# Mutating an antibody Fv against Lsai_1036

The target was the UPF0125 protein Lsai_1036 from Legionellaceae.

Target sequence: MIKVEVVYVPVTKAVVHRALDLKPGATVSDALHASEIYEIHPETRGYSVGIFSKQVSLAHVLKEGDRIEIYRPLILDPKESRRKKANVLSEKNKI

Starting Fv, numbered sequentially along each chain: VH: EVQLVESGGGLVQPGGSLRLSCAASGFDFKYYIMNWVRQAPGKGLEWVGFIRDYFKDETTEYSTSVKGRFTISRDNSKNTLYLQMNSLRAEDTAVYYCARMTKEMGFNFWGQGTLVTVSS VL: DIQMTQSPSSLSASVGDRVTITCRASSSISSLHWYQQKPGKAPKLLIYDTSSLASGVPSRFSGSGSGTDYTLTISSLQPEDFATYYCQQNSSVPITFGQGTKLEIK

Folding the sequences together gives this model.
């Protein structure tokens, strides 16, 4: 198993930070689906992603310790500077 | 568009066997826990079992009412969920639903169901 | 196994009424989902994770609760809300539903 993270900062909601255990050879696409980010934040479908500030493809093979960052598209509205709170990950279901 | 279409229901005698299929489309099937849920005529919903996603090696769980008689499987290359039902009993008579699940959202998509009638 | 008990089993109400349906788990759960089912149709997700509205669900539906006690509220009942409502837990296997609450509109 490799340990990776998915991070997303929505405009109006708390930061999403998910720690995942994936099979060796897992891709960025695998991590995004395992995080359930597309279900919880559907706007993220089609957003670009990066690892340590470098954009990567969804097919990129992950390594132990990778942190996948989902980037919001560029917004040219100066009022979009809003306070953001860290999302406290809670235990949901154990199935 | 997410779609789930069950098939294979019908009339079967007690002790008989039947295989249900659920054809899935509009989503990346291997990443989702897939469930069978049944409803006897005029009764409530009863979970039958599920098969886990790719991340959990497609392991299965069953309700006690069907364990040992029913087998859930999936073919991710065909986007298809299966329910093999053996040693059928009258109490297995129900509409059988295929349902997609994630850990956080419950059963967010359902098929329209297929009727299984177990009768002499 | 976690048993889910809904109350009431059935009720009749008028358009515009506030309706509350409760669901009690036999032991503590972390979250609960609510479904609506109309006659002859598959169930439809209304509320997930205790209080989150599913896509396309009108804002008159709301959910709340924690631990063992959960509620579904319809703030102003509409004619299309005639249905049976089910709660459901997936905190542990086996997954279990409440027995259902049949809501009839006068």
């Amino acid at each position: 198993m490799i340990k990776v993270e998915v991070v997303y900062v929505p405009v109006t909601k708390a930061v999403v930070h998910r720690a995942l255990d994936l099979k060796p050879g897992a891709t960025v696409s695998d991590a995004l689906h395992a995080s359930e980010i597309y279900e919880i934040h559907p706007e993220t479908r089609g957003y670009s992603v990066g690892i340590f500030s470098k954009q990567v493809s969804l097919a990129h093979v992950l390594k132990e310790g990778d942190r996948i960052e989902i980037y919001r598209p560029l917004i040219l509205d100066p009022k979009e500077s809003r306070r953001k709170k860290a999302n406290v990950l809670s235990e949901k279901n154990k199935i | 568009e997410v779609q789930l279409v069950e098939s294979g229901g019908g009339l079967v005698q007690p002790g008989g066997s039947l295989r249900l299929s659920c054809a899935a489309s509009g989503f990346d099937f291997k990443y989702y826990i897939m469930n069978w849920v049944r409803q006897a005529p005029g009764k409530g919903l009863e979970w039958v079992g599920f098969i886990r996603d790719y991340f959990k090696d497609e392991t299965t769980e069953y309700s006690t009412s069907v364990k040992g008689r029913f087998t859930i499987s999936r073919d991710n290359s065909k986007n298809t969920l299966y329910l093999q039902m053996n040693s059928l009993r009258a109490e297995d008579t129900a509409v059988y639903y295929c349902a997609r699940m994630t850990k956080e959202m419950g059963f967010n998509f359902w098929g329209q169901g297929t009727l299984v009638t177990v009768s002499s | 196994d976690i048993q889910m008990t809904q109350s009431p089993s059935s009720l009749s109400a008028s358009v515009g009424d506030r309706v509350t349906i409760t669901c009690r788990a036999s032991s503590s759960i972390s979250s609960l989902h609510w479904y609506q089912q109309k006659p002859g149709k598959a169930p439809k997700l209304l509320i997930y994770d205790t209080s989150s509205l599913a896509s396309g669900v009108p804002s008159r539906f709301s959910g709340s609760g924690s631990g063992t006690d959960y509620t579904l509220t319809i703030s102003s009942l509409q004619p299309e809300d005639f249905a049976t409502y089910y709660c459901q837990q997936n905190s542990s296997v086996p997954i279990t539903f409440g027995q259902g609450t049949k809501l009839e509109i006068k």

All structures and binding effects here were predicted by computation, not measured in experiments.

## Step 1: Heavy Y31S

Heavy Y31S, in CDR-H1, was predicted to impair binding. The tyrosine had hydrogen-bonded to target D30 and rested against D30 and H33. Serine, perhaps too short to do the same, left the complex without a reliable model, so the starting design remained the baseline.

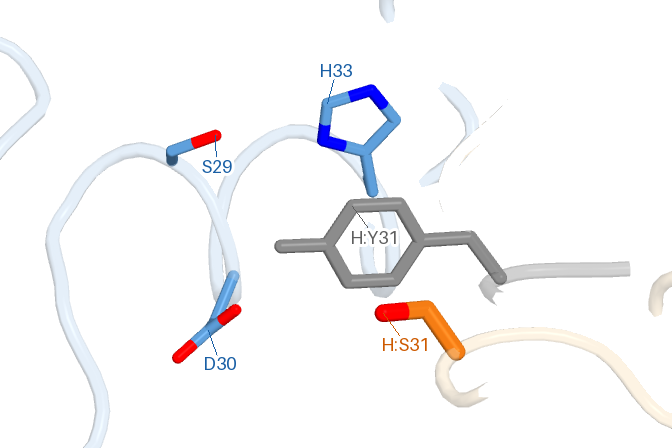
Heavy Y31S, with the old side chain in gray, the new one in orange, and target S29, D30 and H33 in blue. Only one of the repeated predictions is pictured each time, with dashes for its possible hydrogen bonds; the text counts only contacts that most of the models share.

## Step 2: Heavy Y54D

The calculation disfavored heavy Y54D in CDR-H2, and it was dropped. The backbone of Y54 had hydrogen-bonded to target K23, whereas the variant could not be placed with confidence. A negative charge near target D30 may have been unwelcome.

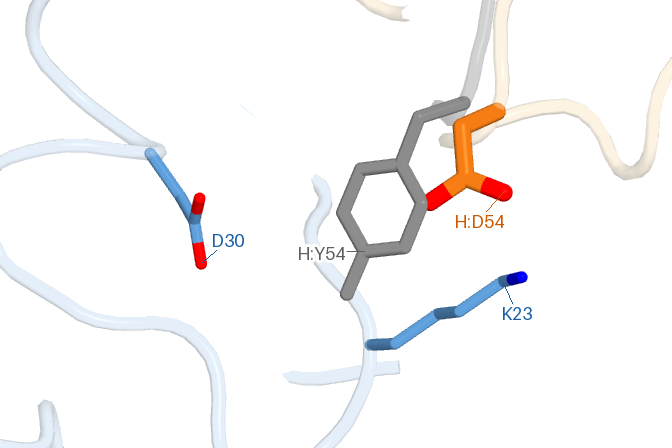
Heavy Y54D beside target K23 and D30.

## Step 3: Heavy T102V

Heavy T102V, in CDR-H3, came out ahead in the prediction and became the baseline. Valine gave up threonine's hydrogen bond to target E36 but packed against both E36 and E39, suggesting that a methyl group suited the glutamates' carbon stems. Heavy E104 and M105 also reached target I40, while heavy F55 lost touch with target L22 and H33.

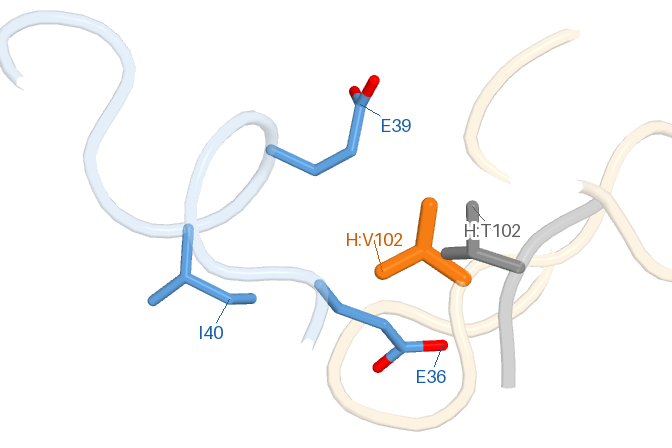
Heavy T102V with target E36, E39 and I40.

## Step 4: Heavy Y31K

The predicted effect of heavy Y31K was strongly negative, and tyrosine stayed. Its bond to target D30 and contact with H33 gave way to an uncertain binding mode. Lysine could in principle pair with aspartate, but charge apparently could not replace the ring and hydroxyl.

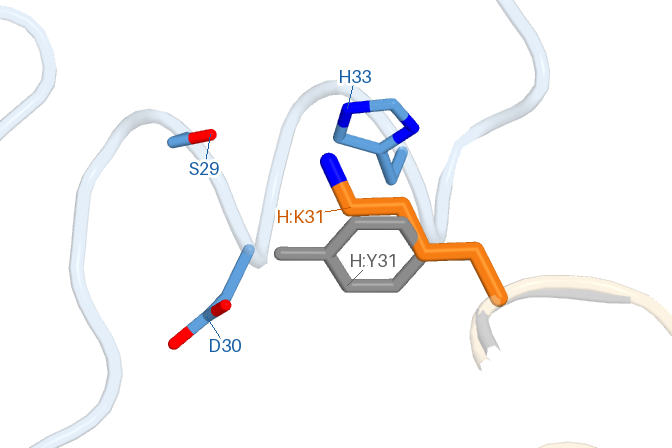
Heavy Y31K laid onto the earlier pose, with target S29, D30 and H33.

## Step 5: Light Y48L

Light Y48L, a framework mutation, was predicted to be deleterious and was discarded. Neither residue touched the target consistently, yet the Fv shifted, suggesting an indirect effect. Heavy D28 and K30 picked up target H33 and D30, respectively. Meanwhile, target E39 lost its salt bridge with heavy R100 and its packing with heavy Y32, and heavy V102 left target E36.

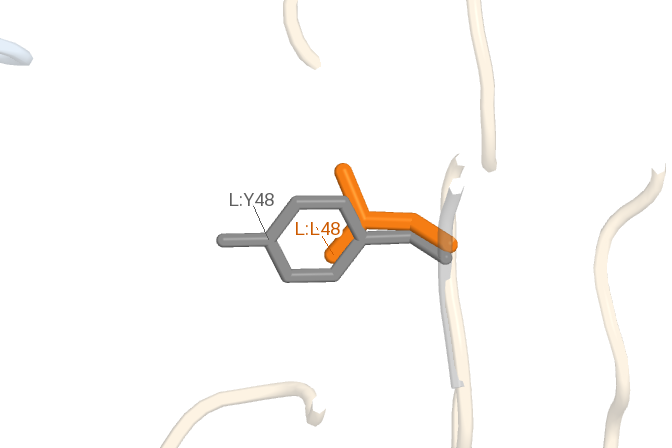
Light Y48L, with the old binder laid onto the new pose and no target residue close enough to draw.

## Step 6: Heavy E104Y

In CDR-H3, heavy E104Y came out behind in the prediction and was not kept. Glutamate had formed a salt bridge with target R18 and touched I40, though it sat near the like-charged E36. Tyrosine kept the main-chain bond to E36 and leaned on R18, but lost the salt bridge and the I40 contact.

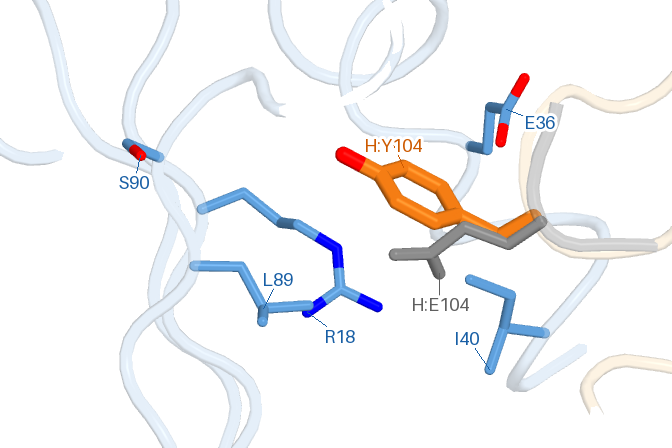
Heavy E104Y overlaid in the new pose, with target R18, E36, I40, L89 and S90.

## Step 7: Heavy E104L

Heavy E104L was predicted to be neutral, leaving the baseline unchanged. Leucine also gave up the salt bridge to target R18, but retained the main-chain bond to E36, packed against I40 and reached K92. That packing, with less repulsion from E36, may have offset the loss.

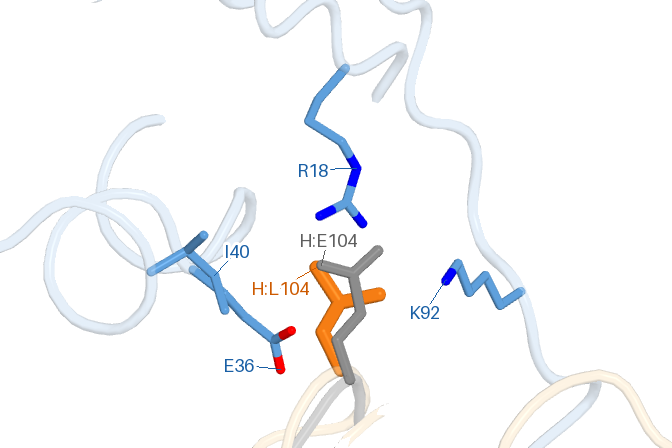
Heavy E104L overlaid in the new pose, with target R18, E36, I40 and K92.

## Step 8: Heavy F55Y

Heavy F55Y, in CDR-H2, was disfavored by the calculation and set aside. The ring still lay against target D30 and A34, adding contact with L22 and a hydrogen bond to D30. These local gains did not explain the result, although heavy E104 did lose its main-chain bond to target E36.

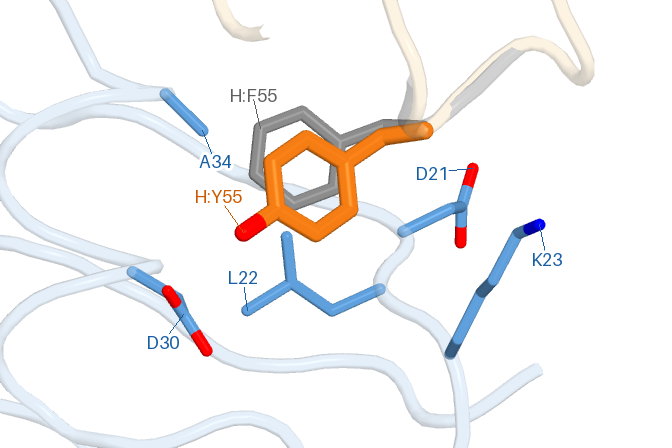
Heavy F55Y overlaid in the new pose, with target L22, K23, D30 and A34.

## Step 9: Heavy Y31T

Heavy Y31T was predicted to impair binding severely and was rejected. No dependable arrangement of the complex emerged. Threonine has a hydroxyl, but probably lacked the reach to bond with target D30 while covering H33.

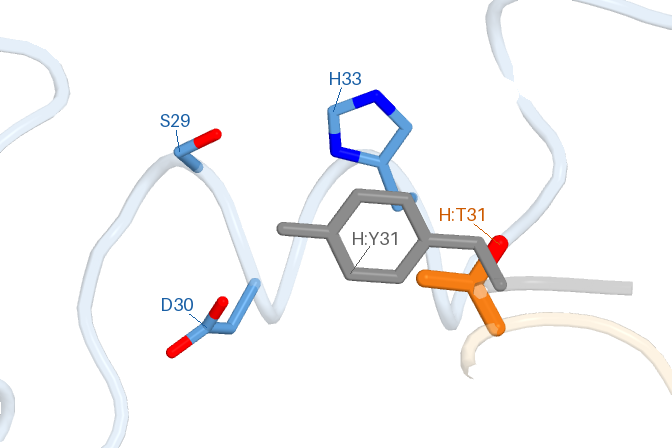
Heavy Y31T near target S29, D30 and H33.

## Step 10: Heavy D57Q

For heavy D57Q in CDR-H2, the predicted effect was negative, so aspartate remained. Its salt bridge with target K23 became simple packing with glutamine, suggesting that the opposite charge mattered here.

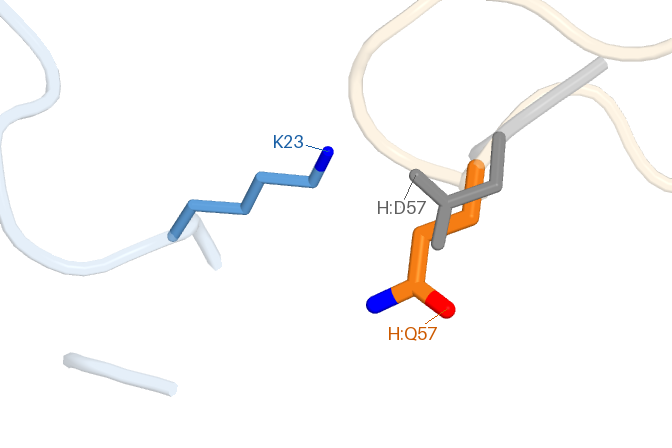
Heavy D57Q beside target K23.

## Step 11: Heavy R100Y

The prediction put heavy R100Y, in CDR-H3, behind the baseline, which was retained. Arginine had formed a salt bridge with target E39, whereas tyrosine found no lasting partner. The Fv shifted, gaining the same contacts as in step 5 while heavy Y32 left target E39 and heavy V102 left E36. The charge pair may have helped orient the binder.

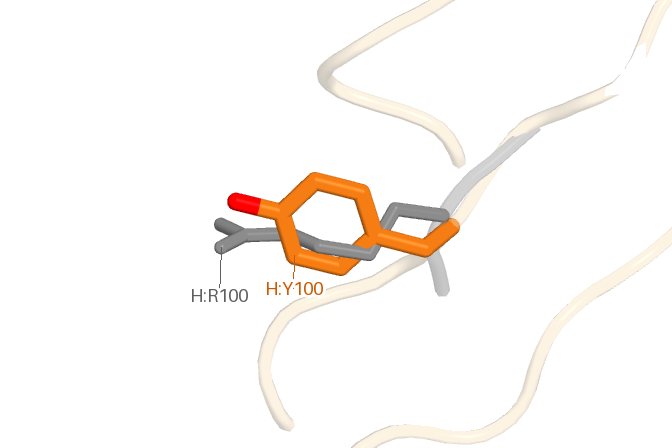
Heavy R100Y, with the old binder laid onto the new pose and no target residue within drawing range.

## Step 12: Heavy Y32F

Heavy Y32F, in CDR-H1, was predicted to improve binding and joined T102V in the baseline. Removing the hydroxyl cost a hydrogen bond to target E39, but the ring still packed there, and heavy Y54 regained a backbone bond to target K23. The ring seemed to be the useful part of this residue.

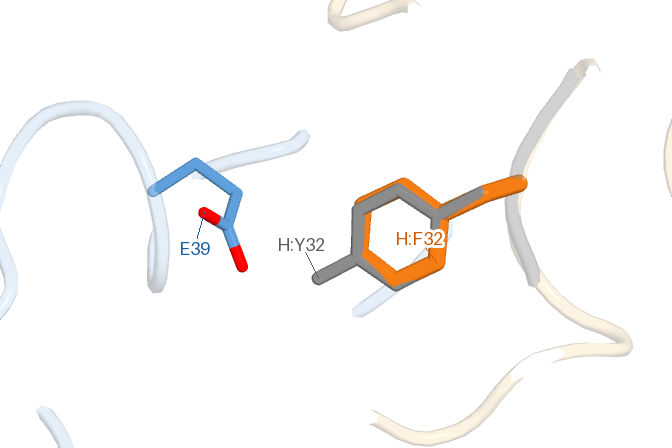
Heavy Y32F overlaid in the new pose, with target E39.

## Step 13: Heavy E104Q

The calculation was indifferent to heavy E104Q, so glutamate stayed. Glutamine replaced the salt bridge to target R18 with a hydrogen bond and preserved the E36 and I40 contacts. As with leucine, the charge appeared dispensable.

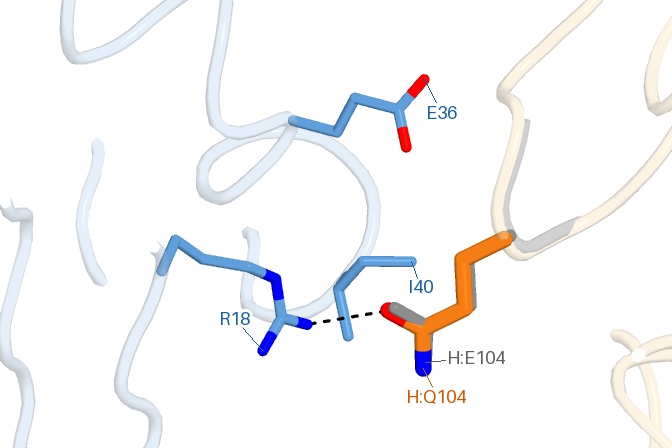
Heavy E104Q among target R18, E36 and I40.

## Step 14: Heavy Y54N

Heavy Y54N came out about level in the prediction and was not adopted. The backbone bond to target K23 disappeared, as did the bond from heavy Y31 to target D30. Tolerance of asparagine suggested that aspartate's earlier penalty came from its charge more than from the missing ring.

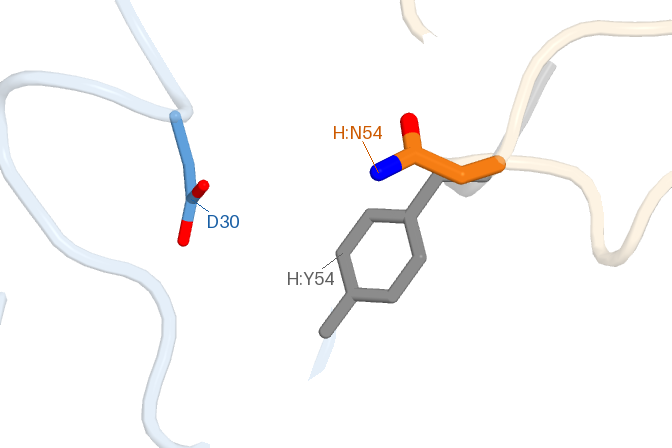
Heavy Y54N near target D30.

## Step 15: Heavy Y31H

The calculation strongly disfavored heavy Y31H, and the baseline held. Histidine still lay against target H33 but made no hydrogen bond to D30. That bond had vanished without penalty in step 14, so tyrosine's size and shape probably mattered too.

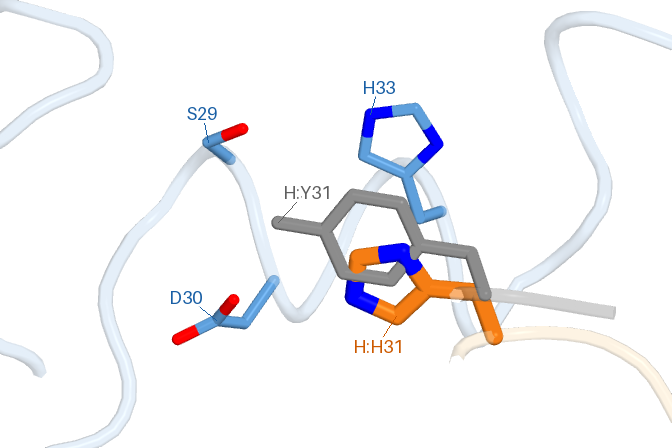
Heavy Y31H with target S29, D30 and H33.

## Step 16: Heavy V102T

The reversion heavy V102T was predicted to be highly deleterious, so valine was kept. Threonine touched target E36 without recovering its original hydrogen bond and lost contact with E39. Heavy K103 also stopped packing against E36. This supported a preference for a nonpolar side chain at heavy 102.

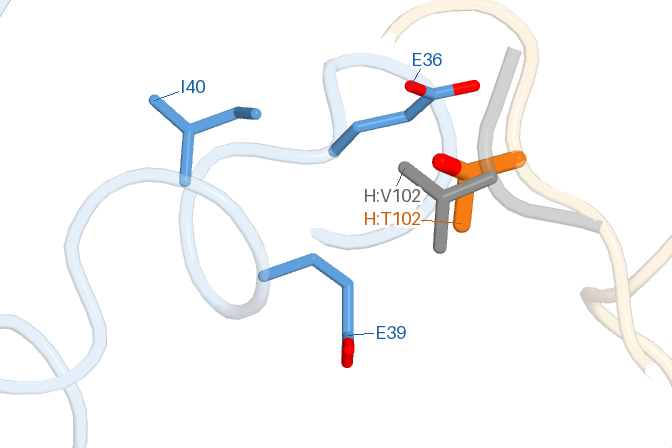
Heavy V102T beside target E36, E39 and I40.

## Step 17: Heavy F55Q

Heavy F55Q was predicted to be beneficial and entered the baseline. Phenylalanine had rested on target D30 and A34. Glutamine instead touched L22 and hydrogen-bonded to D30 and the backbone of K23, while heavy M101 lost contact with target I95. A flexible amide may have suited this polar spot better than either ring, since tyrosine had missed the K23 bond.

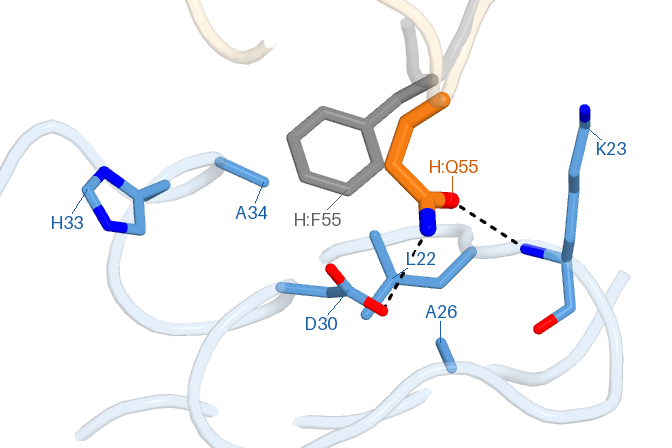
Heavy F55Q among target L22, K23, A26, D30, H33 and A34.

## Step 18: Heavy Y31K

Repeated on the new baseline, heavy Y31K came out far behind in the prediction and was dropped. Tyrosine by now hydrogen-bonded to target S29 and D30 and packed against D30 and H33. With lysine, the binding mode was again unresolved.

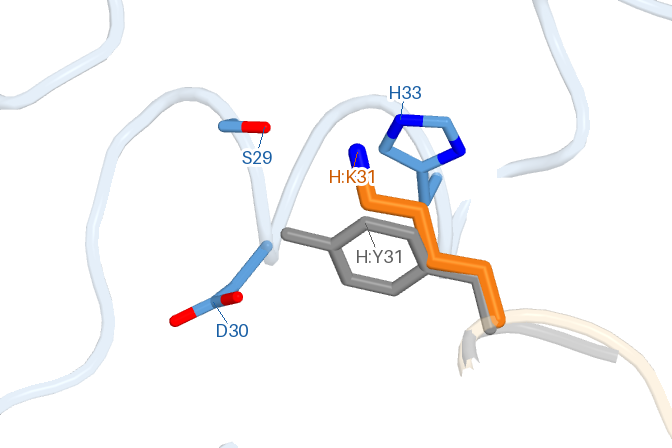
Heavy Y31K laid onto the preceding baseline's pose, with target S29, D30 and H33.

## Heavy Y32F, F55Q and T102V together

The best design carried these three mutations and came out far ahead of the start in the prediction. Its modelled interface was moderately confident and rested on the heavy-chain loops.

Final Fv: VH: EVQLVESGGGLVQPGGSLRLSCAASGFDFKYFIMNWVRQAPGKGLEWVGFIRDYQKDETTEYSTSVKGRFTISRDNSKNTLYLQMNSLRAEDTAVYYCARMVKEMGFNFWGQGTLVTVSS VL: DIQMTQSPSSLSASVGDRVTITCRASSSISSLHWYQQKPGKAPKLLIYDTSSLASGVPSRFSGSGSGTDYTLTISSLQPEDFATYYCQQNSSVPITFGQGTKLEIK

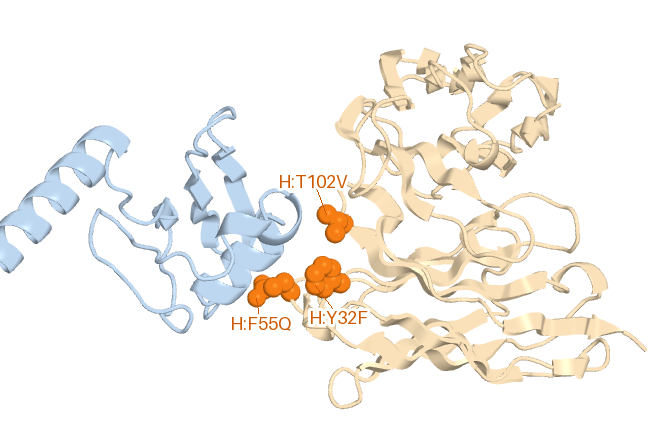
The final complex, with the target in pale blue, the binder in pale orange and the side chains of heavy Y32F, F55Q and T102V as orange spheres.

## What this target wants from a binder

Around target S29, D30 and H33, the predictions favored tyrosine at heavy 31 over serine, threonine, histidine or lysine. Nearby, they preferred glutamine to an aromatic ring at heavy 55, linking target D30 and the K23 backbone.

Against target E36 and E39, they favored nonpolar packing from heavy V102 and F32, even at the cost of hydrogen bonds. They also favored keeping the salt bridges from heavy R100 to target E39 and from heavy D57 to target K23. Heavy 104 accepted glutamate, glutamine or leucine, all of which touched target I40.

By the same predictions, a binder should avoid aspartate at heavy 54, tyrosine at heavy 104 and leucine at light 48, a framework position that appeared to matter without steadily touching the target.